The starting design was a nanobody set against a bacterial enzyme, deoxynogalonate monooxygenase, along a helical patch and the neighbouring N-terminal region. All structures and binding effects described here were computed, not measured.

Target sequence: MPGFEELDPKVTLADQFKTEEGPVVLVNLFTVDANEEDALVKAWSHDAAFMKTQPGYISTQLHKGIAGSSTFVNYAVWKDVESFRNAFTHPEFQHRIAQYPRTAIAKPHLFKKLAVDDHCVA

Starting nanobody: QVQLVETGGGLVQAGGSLRLSCVASGGTLDNAVVGWFRQAPGKERDFVAGINWANGNTYYQDSVKGRFTISRDNAKNTVYLQMNSLKPEDTAVYYCKAANVFKSRGSDDYEVWGRGTLVTVSS

In silico complex, binder last:
Amino acid sequence: MPGFEELDPKVTLADQFKTEEGPVVLVNLFTVDANEEDALVKAWSHDAAFMKTQPGYISTQLHKGIAGSSTFVNYAVWKDVESFRNAFTHPEFQHRIAQYPRTAIAKPHLFKKLAVDDHCVA
Amino acid sequence: QVQLVETGGGLVQAGGSLRLSCVASGGTLDNAVVGWFRQAPGKERDFVAGINWANGNTYYQDSVKGRFTISRDNAKNTVYLQMNSLKPEDTAVYYCKAANVFKSRGSDDYEVWGRGTLVTVSS
């Protein structure tokens, strides 16, 4: 089971689950000991297969830190907070995340895309 | 730390019913998901049904939808699994599991299992 840490201690993931917004982006930052990188990817693949079947799932992309970094970022898009909350709290998902290596730490947080004139669209 | 005790297992004929209970003690179920898993001999534990303690949302494996009902009693810190129309393929050890979906700081024991209760469905 990974350790969970809040990216923002003032607005926790539990706080975000109380809102009703969509679409949302999940950014989940992982760190892990270097000798457990393969175990993390295997565990992530296993829980991603479940998440892919859940209502409101849109997409996911796992990224690895470059230059030998033992860090990962999952960028996932969901229809809305309700859809992600239901999938995240699903007992099968909670069972699957127990397979993560003990040195793994995850920092999940929900975001919305911003439109910034001349740079990006929502 | 939360501890879980299952009761209600036993021998029943096909078509019959049983109600399993899972009593939690030694902690709160706030932010917990409580689920039932089952393990037949020589097989892995499979998800059966679950309930989000905070909001009451329920989840069911397709093979048990319409036959099994999960529910909770907040006052008794108890989760129930009502199993109707039982079939021989439902024979298994049933395990209760609680997992805190939002990990408390300073604790690494995020999930707990009960000891299991045997359900045997004879034809």

Numbering runs sequentially along each chain, not by an antibody scheme. The binder's Val33 (CDR1), Tyr59 (CDR2), Lys97 and Val101 (CDR3), with framework residues Phe37, Phe47 and Trp113, gathered around the target's largely helical Thr89 to His95 stretch. Further along CDR3, Phe102 rested on target Leu13, Ala14 and Phe17, and Lys103 met target Phe4.

## Design 1

The first replacement was tyrosine 59 to threonine. The tyrosine had hydrogen-bonded to target Thr89 and lain against His90 and Pro91. Predicted binding became much stronger, and this design became the template, the basis for further replacements.

Thr59 touched target Pro91 and hydrogen-bonded to Glu92. The binder shifted: its Asn52 now bonded to target Thr89, and its Phe47 left His90 and Pro91 to take over from Phe37 at target His95. The shorter side chain probably allowed a better seating.

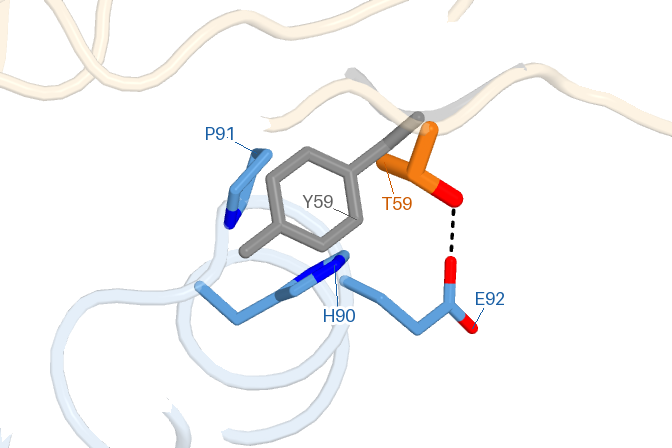
Tyrosine 59 to threonine beside target His90, Pro91 and Glu92, with the superimposed old side chain gray, the new one orange and target residues blue. In every panel, a dashed line is a polar contact in that particular model; the text goes by what most predictions agree on, which may be fewer bonds.

## Design 2

In CDR3, the replacement of serine 104 to alanine altered a residue touching target Gly3 and Phe4. Predicted binding was essentially unchanged, and the template stayed. Alanine kept only the Phe4 contact, suggesting that the hydroxyl added little in this setting.

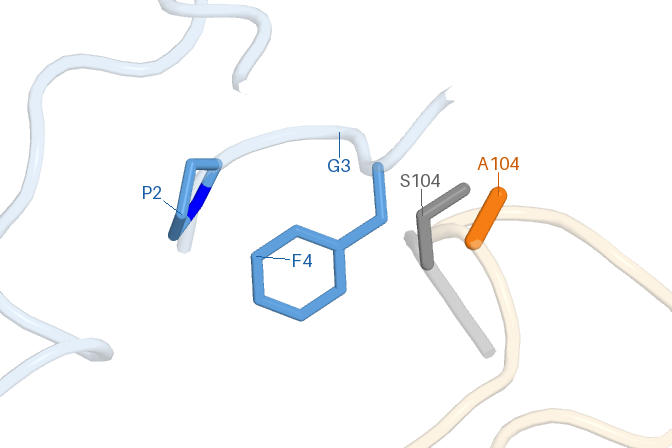
Serine 104 to alanine, with target Pro2, Gly3 and Phe4.

## Design 3

Glycine 106 to arginine was paired with serine 107 to aspartate. Neither CDR3 residue had made steady contact with the target. The modelled interface improved, and both replacements entered the template.

Arg106 reached target Gly3 and formed a salt bridge with Glu5, while binder Val101 gained contact with target Thr89. Asp107 found no steady partner. The new charge pair was the likeliest explanation, although the replacements were not tested separately.

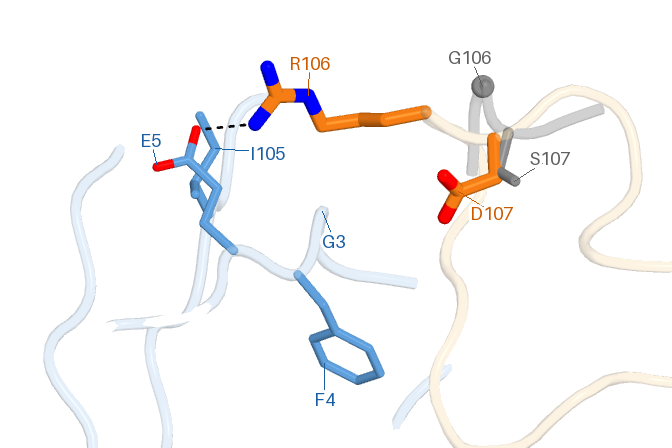
Glycine 106 to arginine and serine 107 to aspartate, with target Gly3, Phe4, Glu5 and Ile105.

## Design 4

Next came lysine 103 to leucine, at a CDR3 position that now only grazed target Met1 and Phe4. The result was a comparable predicted binder and was not adopted. Leucine brushed the same residues, so neither side chain seemed close enough to matter much.

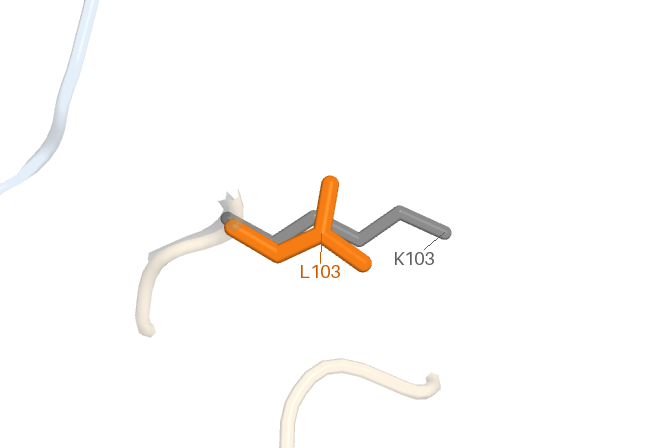
Lysine 103 to leucine, with no target residue near enough to draw.

## Design 5

This design combined serine 104 to glutamate with arginine 106 to glycine. In the template, the serine touched target Gly3 and hydrogen-bonded to the Phe4 backbone, and the arginine paired with Glu5. Predicted binding was much weaker, and the template was retained.

Glu104 touched Phe4 without the hydrogen bond, and Gly106 made no steady contact. Removing a positive charge and adding a negative one near target Glu5 may both have hurt.

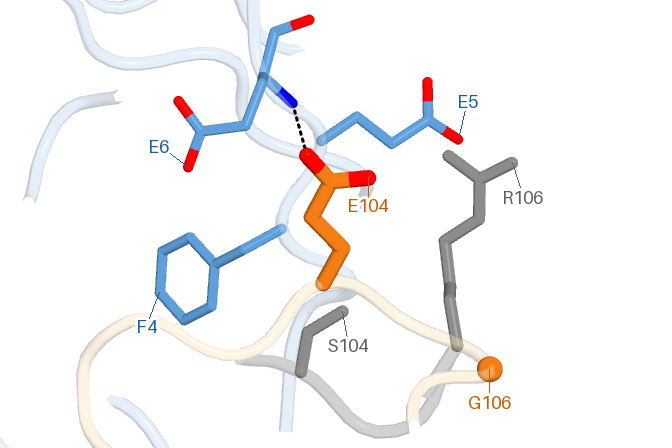
Serine 104 to glutamate and arginine 106 to glycine, overlaid beside target Phe4, Glu5 and Glu6.

## Design 6

The replacement of phenylalanine 102 to leucine concerned the CDR3 ring lying among target Leu13, Ala14, Phe17 and Phe88. It gave a poorer predicted binder and was set aside.

Leucine reached only target Phe17 and Thr89. The pose shifted, and binder Ser104 lost its bond to the target backbone. A smaller, branched side chain apparently could not cover this hydrophobic patch as the ring had.

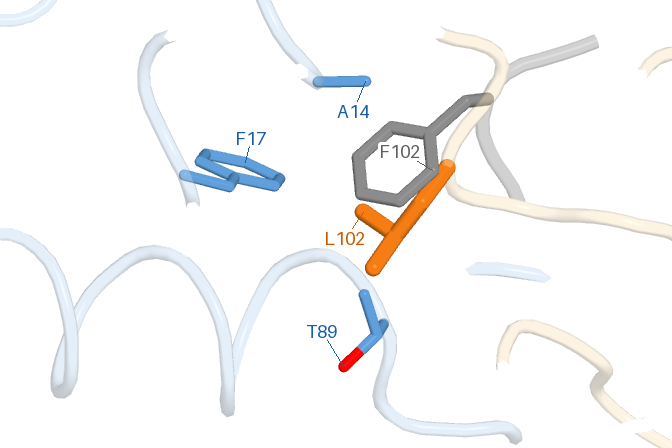
Phenylalanine 102 to leucine, overlaid beside target Ala14, Phe17 and Thr89.

## Design 7

At the same hydrophobic patch, phenylalanine 102 to tyrosine added a hydroxyl to the ring. The modelled interface deteriorated, so phenylalanine stayed.

Tyrosine kept target Ala14 and Phe17 but lost Leu13 and Phe88. In the shifted pose, binder Val101 and Lys103 hydrogen-bonded to target Gln94, while Ser104 parted from target Gly3 and Phe4. Aromatic character alone seemed insufficient, perhaps because the hydroxyl fitted poorly among nonpolar neighbours.

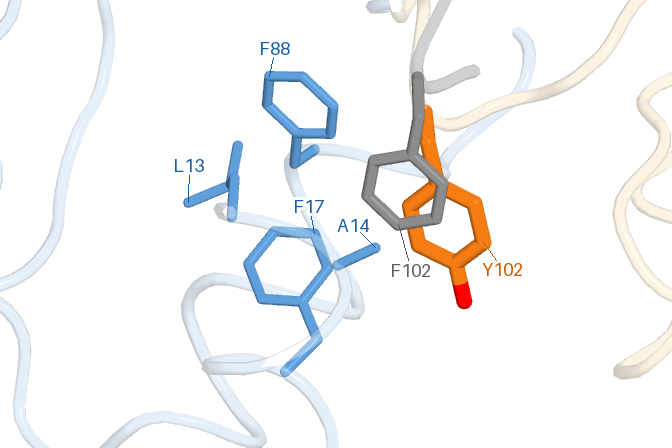
Phenylalanine 102 to tyrosine, with target Leu13, Ala14, Phe17 and Phe88.

## Design 8

In CDR2, asparagine 52 to aspartate accompanied asparagine 57 to alanine. Asn52 had hydrogen-bonded to the side chain and backbone of target Thr89, and Asn57 had leaned on His90. Predicted binding held level, and neither replacement was kept.

Asp52 retained the side-chain bond, while Ala57 only skimmed target His90 and Pro91. New contacts from binder Asn55 to target Asn86 and from binder Val101 to target Phe88 may have offset the losses.

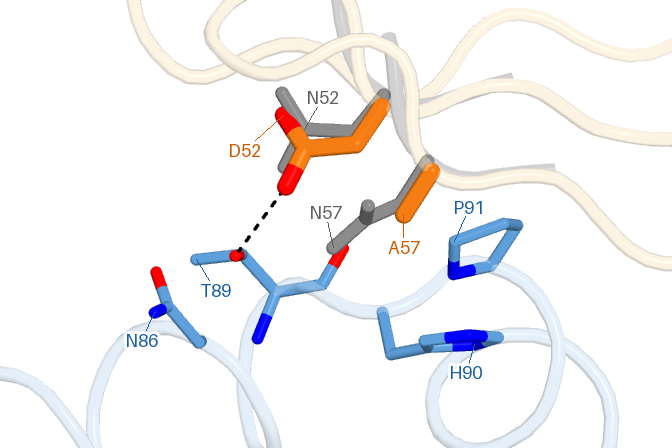
Asparagine 52 to aspartate and asparagine 57 to alanine, with target Asn86, Thr89, His90 and Pro91.

## Design 9

Valine 33 to threonine was made together with asparagine 57 to arginine. The valine had rested against target Pro91 and Gln94, the asparagine against His90. This was a poorer predicted binder, and the template stood.

Thr33 kept only Pro91. Arg57 touched target His90 and bonded to the Asn86 backbone, but binder Asn52 lost its bond to the side chain of target Thr89. Added polarity at position 33 may have been unfavourable, though this pair alone could not show it.

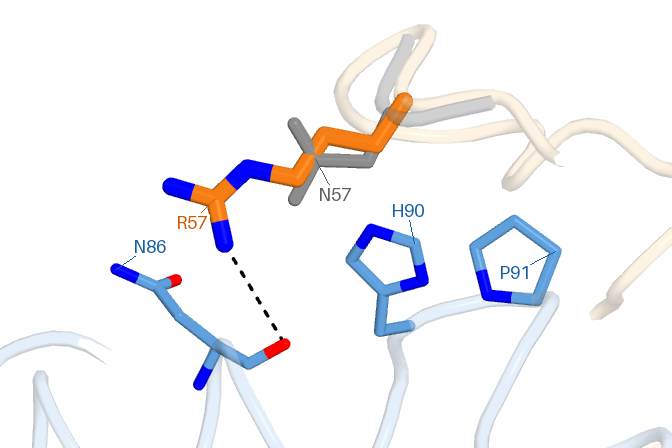
Asparagine 57 to arginine, with target Asn86, His90 and Pro91.

## Design 10

The replacement of isoleucine 51 to leucine moved a methyl branch in a CDR2 residue that scarcely reached target Pro91. Predicted binding was far weaker, and isoleucine was retained.

Leucine made the same marginal contact, yet binder Val101, Phe102 and Arg106 lost packing against target Thr89, Leu13 and Glu5, respectively. The local contacts did not explain this; isoleucine may have supported the binder's own loops.

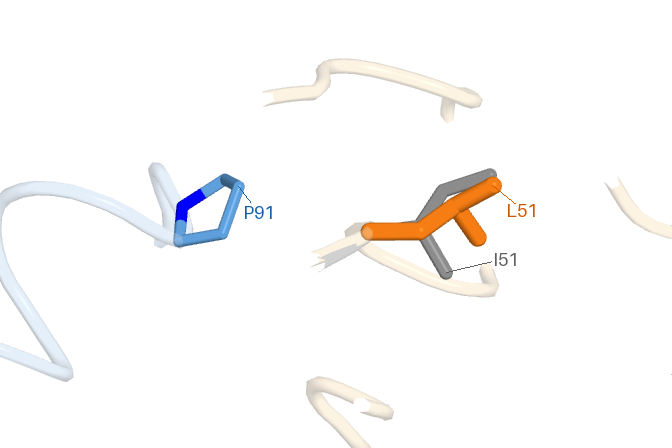
Isoleucine 51 to leucine, with target Pro91.

## Design 11

Phenylalanine 102 to tyrosine returned alongside tyrosine 110 to glutamine. These CDR3 residues had touched the target's hydrophobic patch and Met1, respectively. The modelled interface deteriorated, and both replacements were dropped.

Gln110 still met Met1, but Tyr102 again missed target Leu13 and Phe88, and Arg106 lay less closely on target Gly3 and Glu5. As in design 7, tyrosine at 102 could have accounted for the decline.

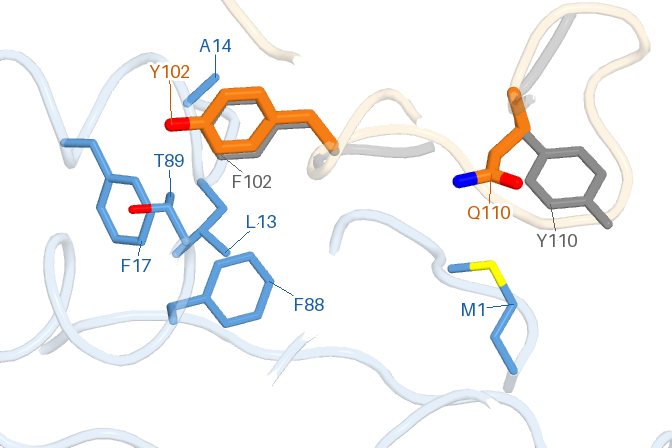
Phenylalanine 102 to tyrosine and tyrosine 110 to glutamine, with target Met1, Leu13, Ala14, Phe17 and Phe88.

## Design 12

Alanine 99 to leucine was combined with serine 104 to alanine in CDR3. Ala99 had lacked a steady partner, whereas Ser104 had engaged target Gly3 and Phe4. Weaker predicted binding left the template in place.

Leu99 grazed target Gln94, and Ala104 touched Phe4 without a hydrogen bond. Binder Phe102 lost target Phe88, and Arg106 loosened from target Gly3 and Glu5. Leucine's bulk may have disturbed the loop, but alanine at 104 had been tolerated only in an earlier template, so either could have contributed.

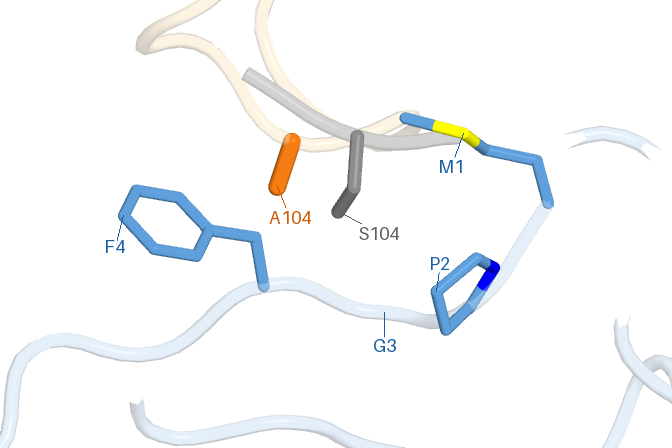
Serine 104 to alanine, with target Met1, Pro2, Gly3 and Phe4.

## Design 13

Valine 33 to tyrosine enlarged the CDR1 side chain facing target Pro91 and Gln94. The design was a much poorer predicted binder and was discarded. Tyrosine touched the same residues, but binder Val101 lost target Thr89, while Arg105 and Arg106 gained contacts with target Ala104 and Ile105. The ring may have crowded CDR3.

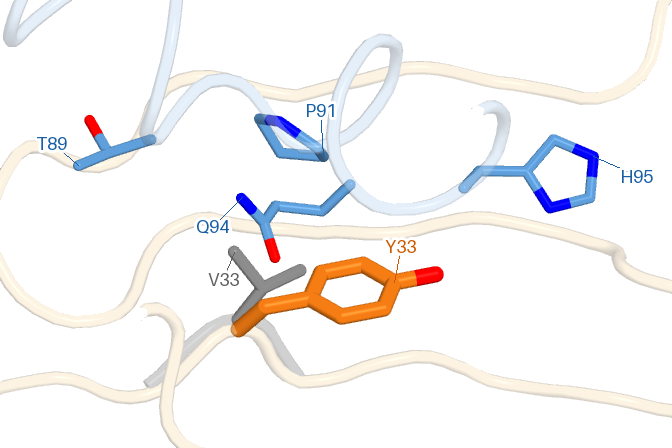
Valine 33 to tyrosine, with target Thr89, Pro91, Gln94 and His95.

## Design 14

Threonine 59 to tyrosine was joined by arginine 106 to proline. The threonine had engaged target Pro91 and Glu92, the arginine Gly3 and Glu5. Predicted binding weakened sharply, and the template stayed.

The binder could not be placed reliably, leaving its new contacts unknown. Removing the partners of both glutamates was a plausible cause, and proline may also have constrained CDR3.

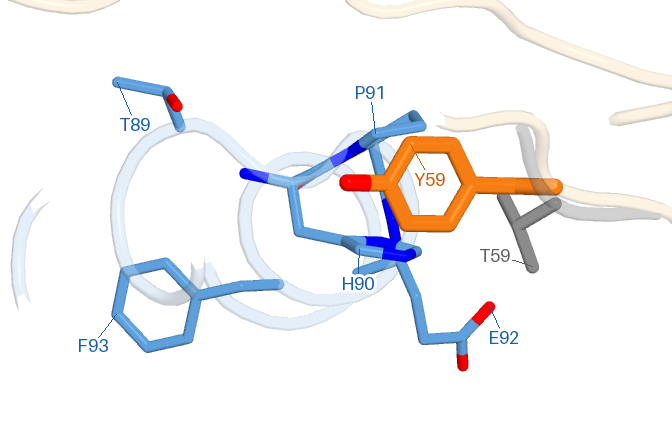
Threonine 59 to tyrosine, laid onto the template's pose beside target Thr89 through Phe93.

## Design 15

Valine 33 to alanine shortened the side chain against target Pro91 and Gln94. A far poorer predicted binder resulted, and valine remained. No dependable pose emerged to explain this, though alanine may have been too small to fill the space.

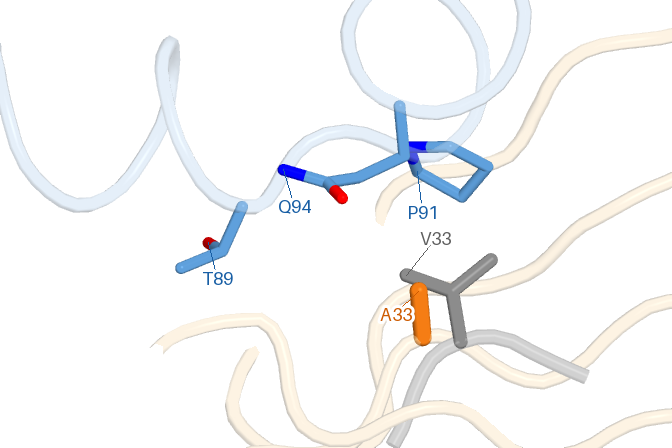
Valine 33 to alanine, with target Thr89, Pro91 and Gln94.

## Design 16

Asparagine 57 to arginine was now made alone, at the CDR2 contact with target His90. Predicted binding was about the same, and the template was unchanged. Arginine kept His90 and hydrogen-bonded to target Asn86 without evident benefit. This tolerance pointed to threonine at 33 as the likely liability in design 9.

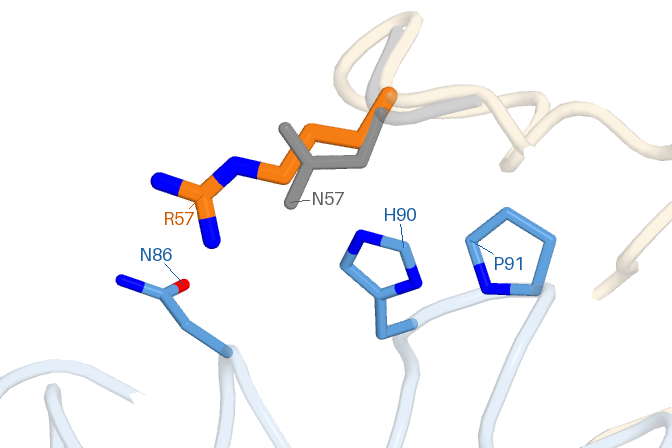
Asparagine 57 to arginine, with target Asn86, His90 and Pro91.

## What the predictions favoured

Design 3 was the best overall, with far stronger predicted binding than the start. It carried tyrosine 59 to threonine, glycine 106 to arginine and serine 107 to aspartate.

Final nanobody: QVQLVETGGGLVQAGGSLRLSCVASGGTLDNAVVGWFRQAPGKERDFVAGINWANGNTTYQDSVKGRFTISRDNAKNTVYLQMNSLKPEDTAVYYCKAANVFKSRRDDDYEVWGRGTLVTVSS

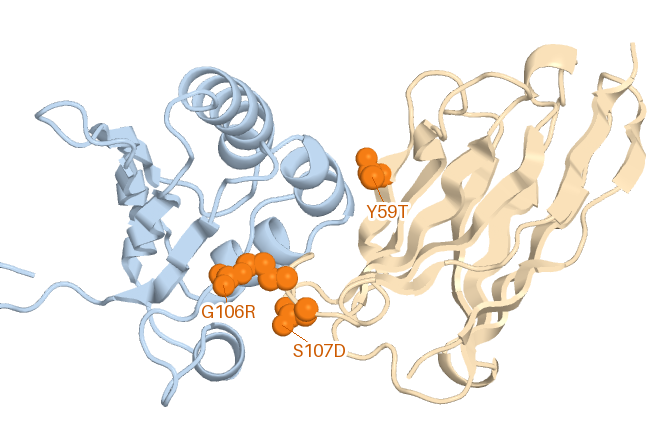
The whole final complex, with the target pale blue, the binder pale orange and side chains differing from the start as orange spheres.

On the target's helices, the predictions favoured a small hydrogen-bonding residue at binder position 59, facing Glu92, and compact, nonpolar valine at 33, against Pro91 and Gln94. They preferred phenylalanine at 102 for the target's hydrophobic patch. Along the target's N-terminal loop, the favoured arrangement had binder Arg106 paired with Glu5 and Ser104 bonded to the backbone.

Binder positions 57 and 103 tolerated the replacements tried, as did 52 with a hydrogen bond to target Thr89 preserved. The predictions argued against shrinking, enlarging or adding polarity to Val33, placing leucine or tyrosine at 102, removing Arg106 in the combinations tried, and exchanging Ile51 even for leucine.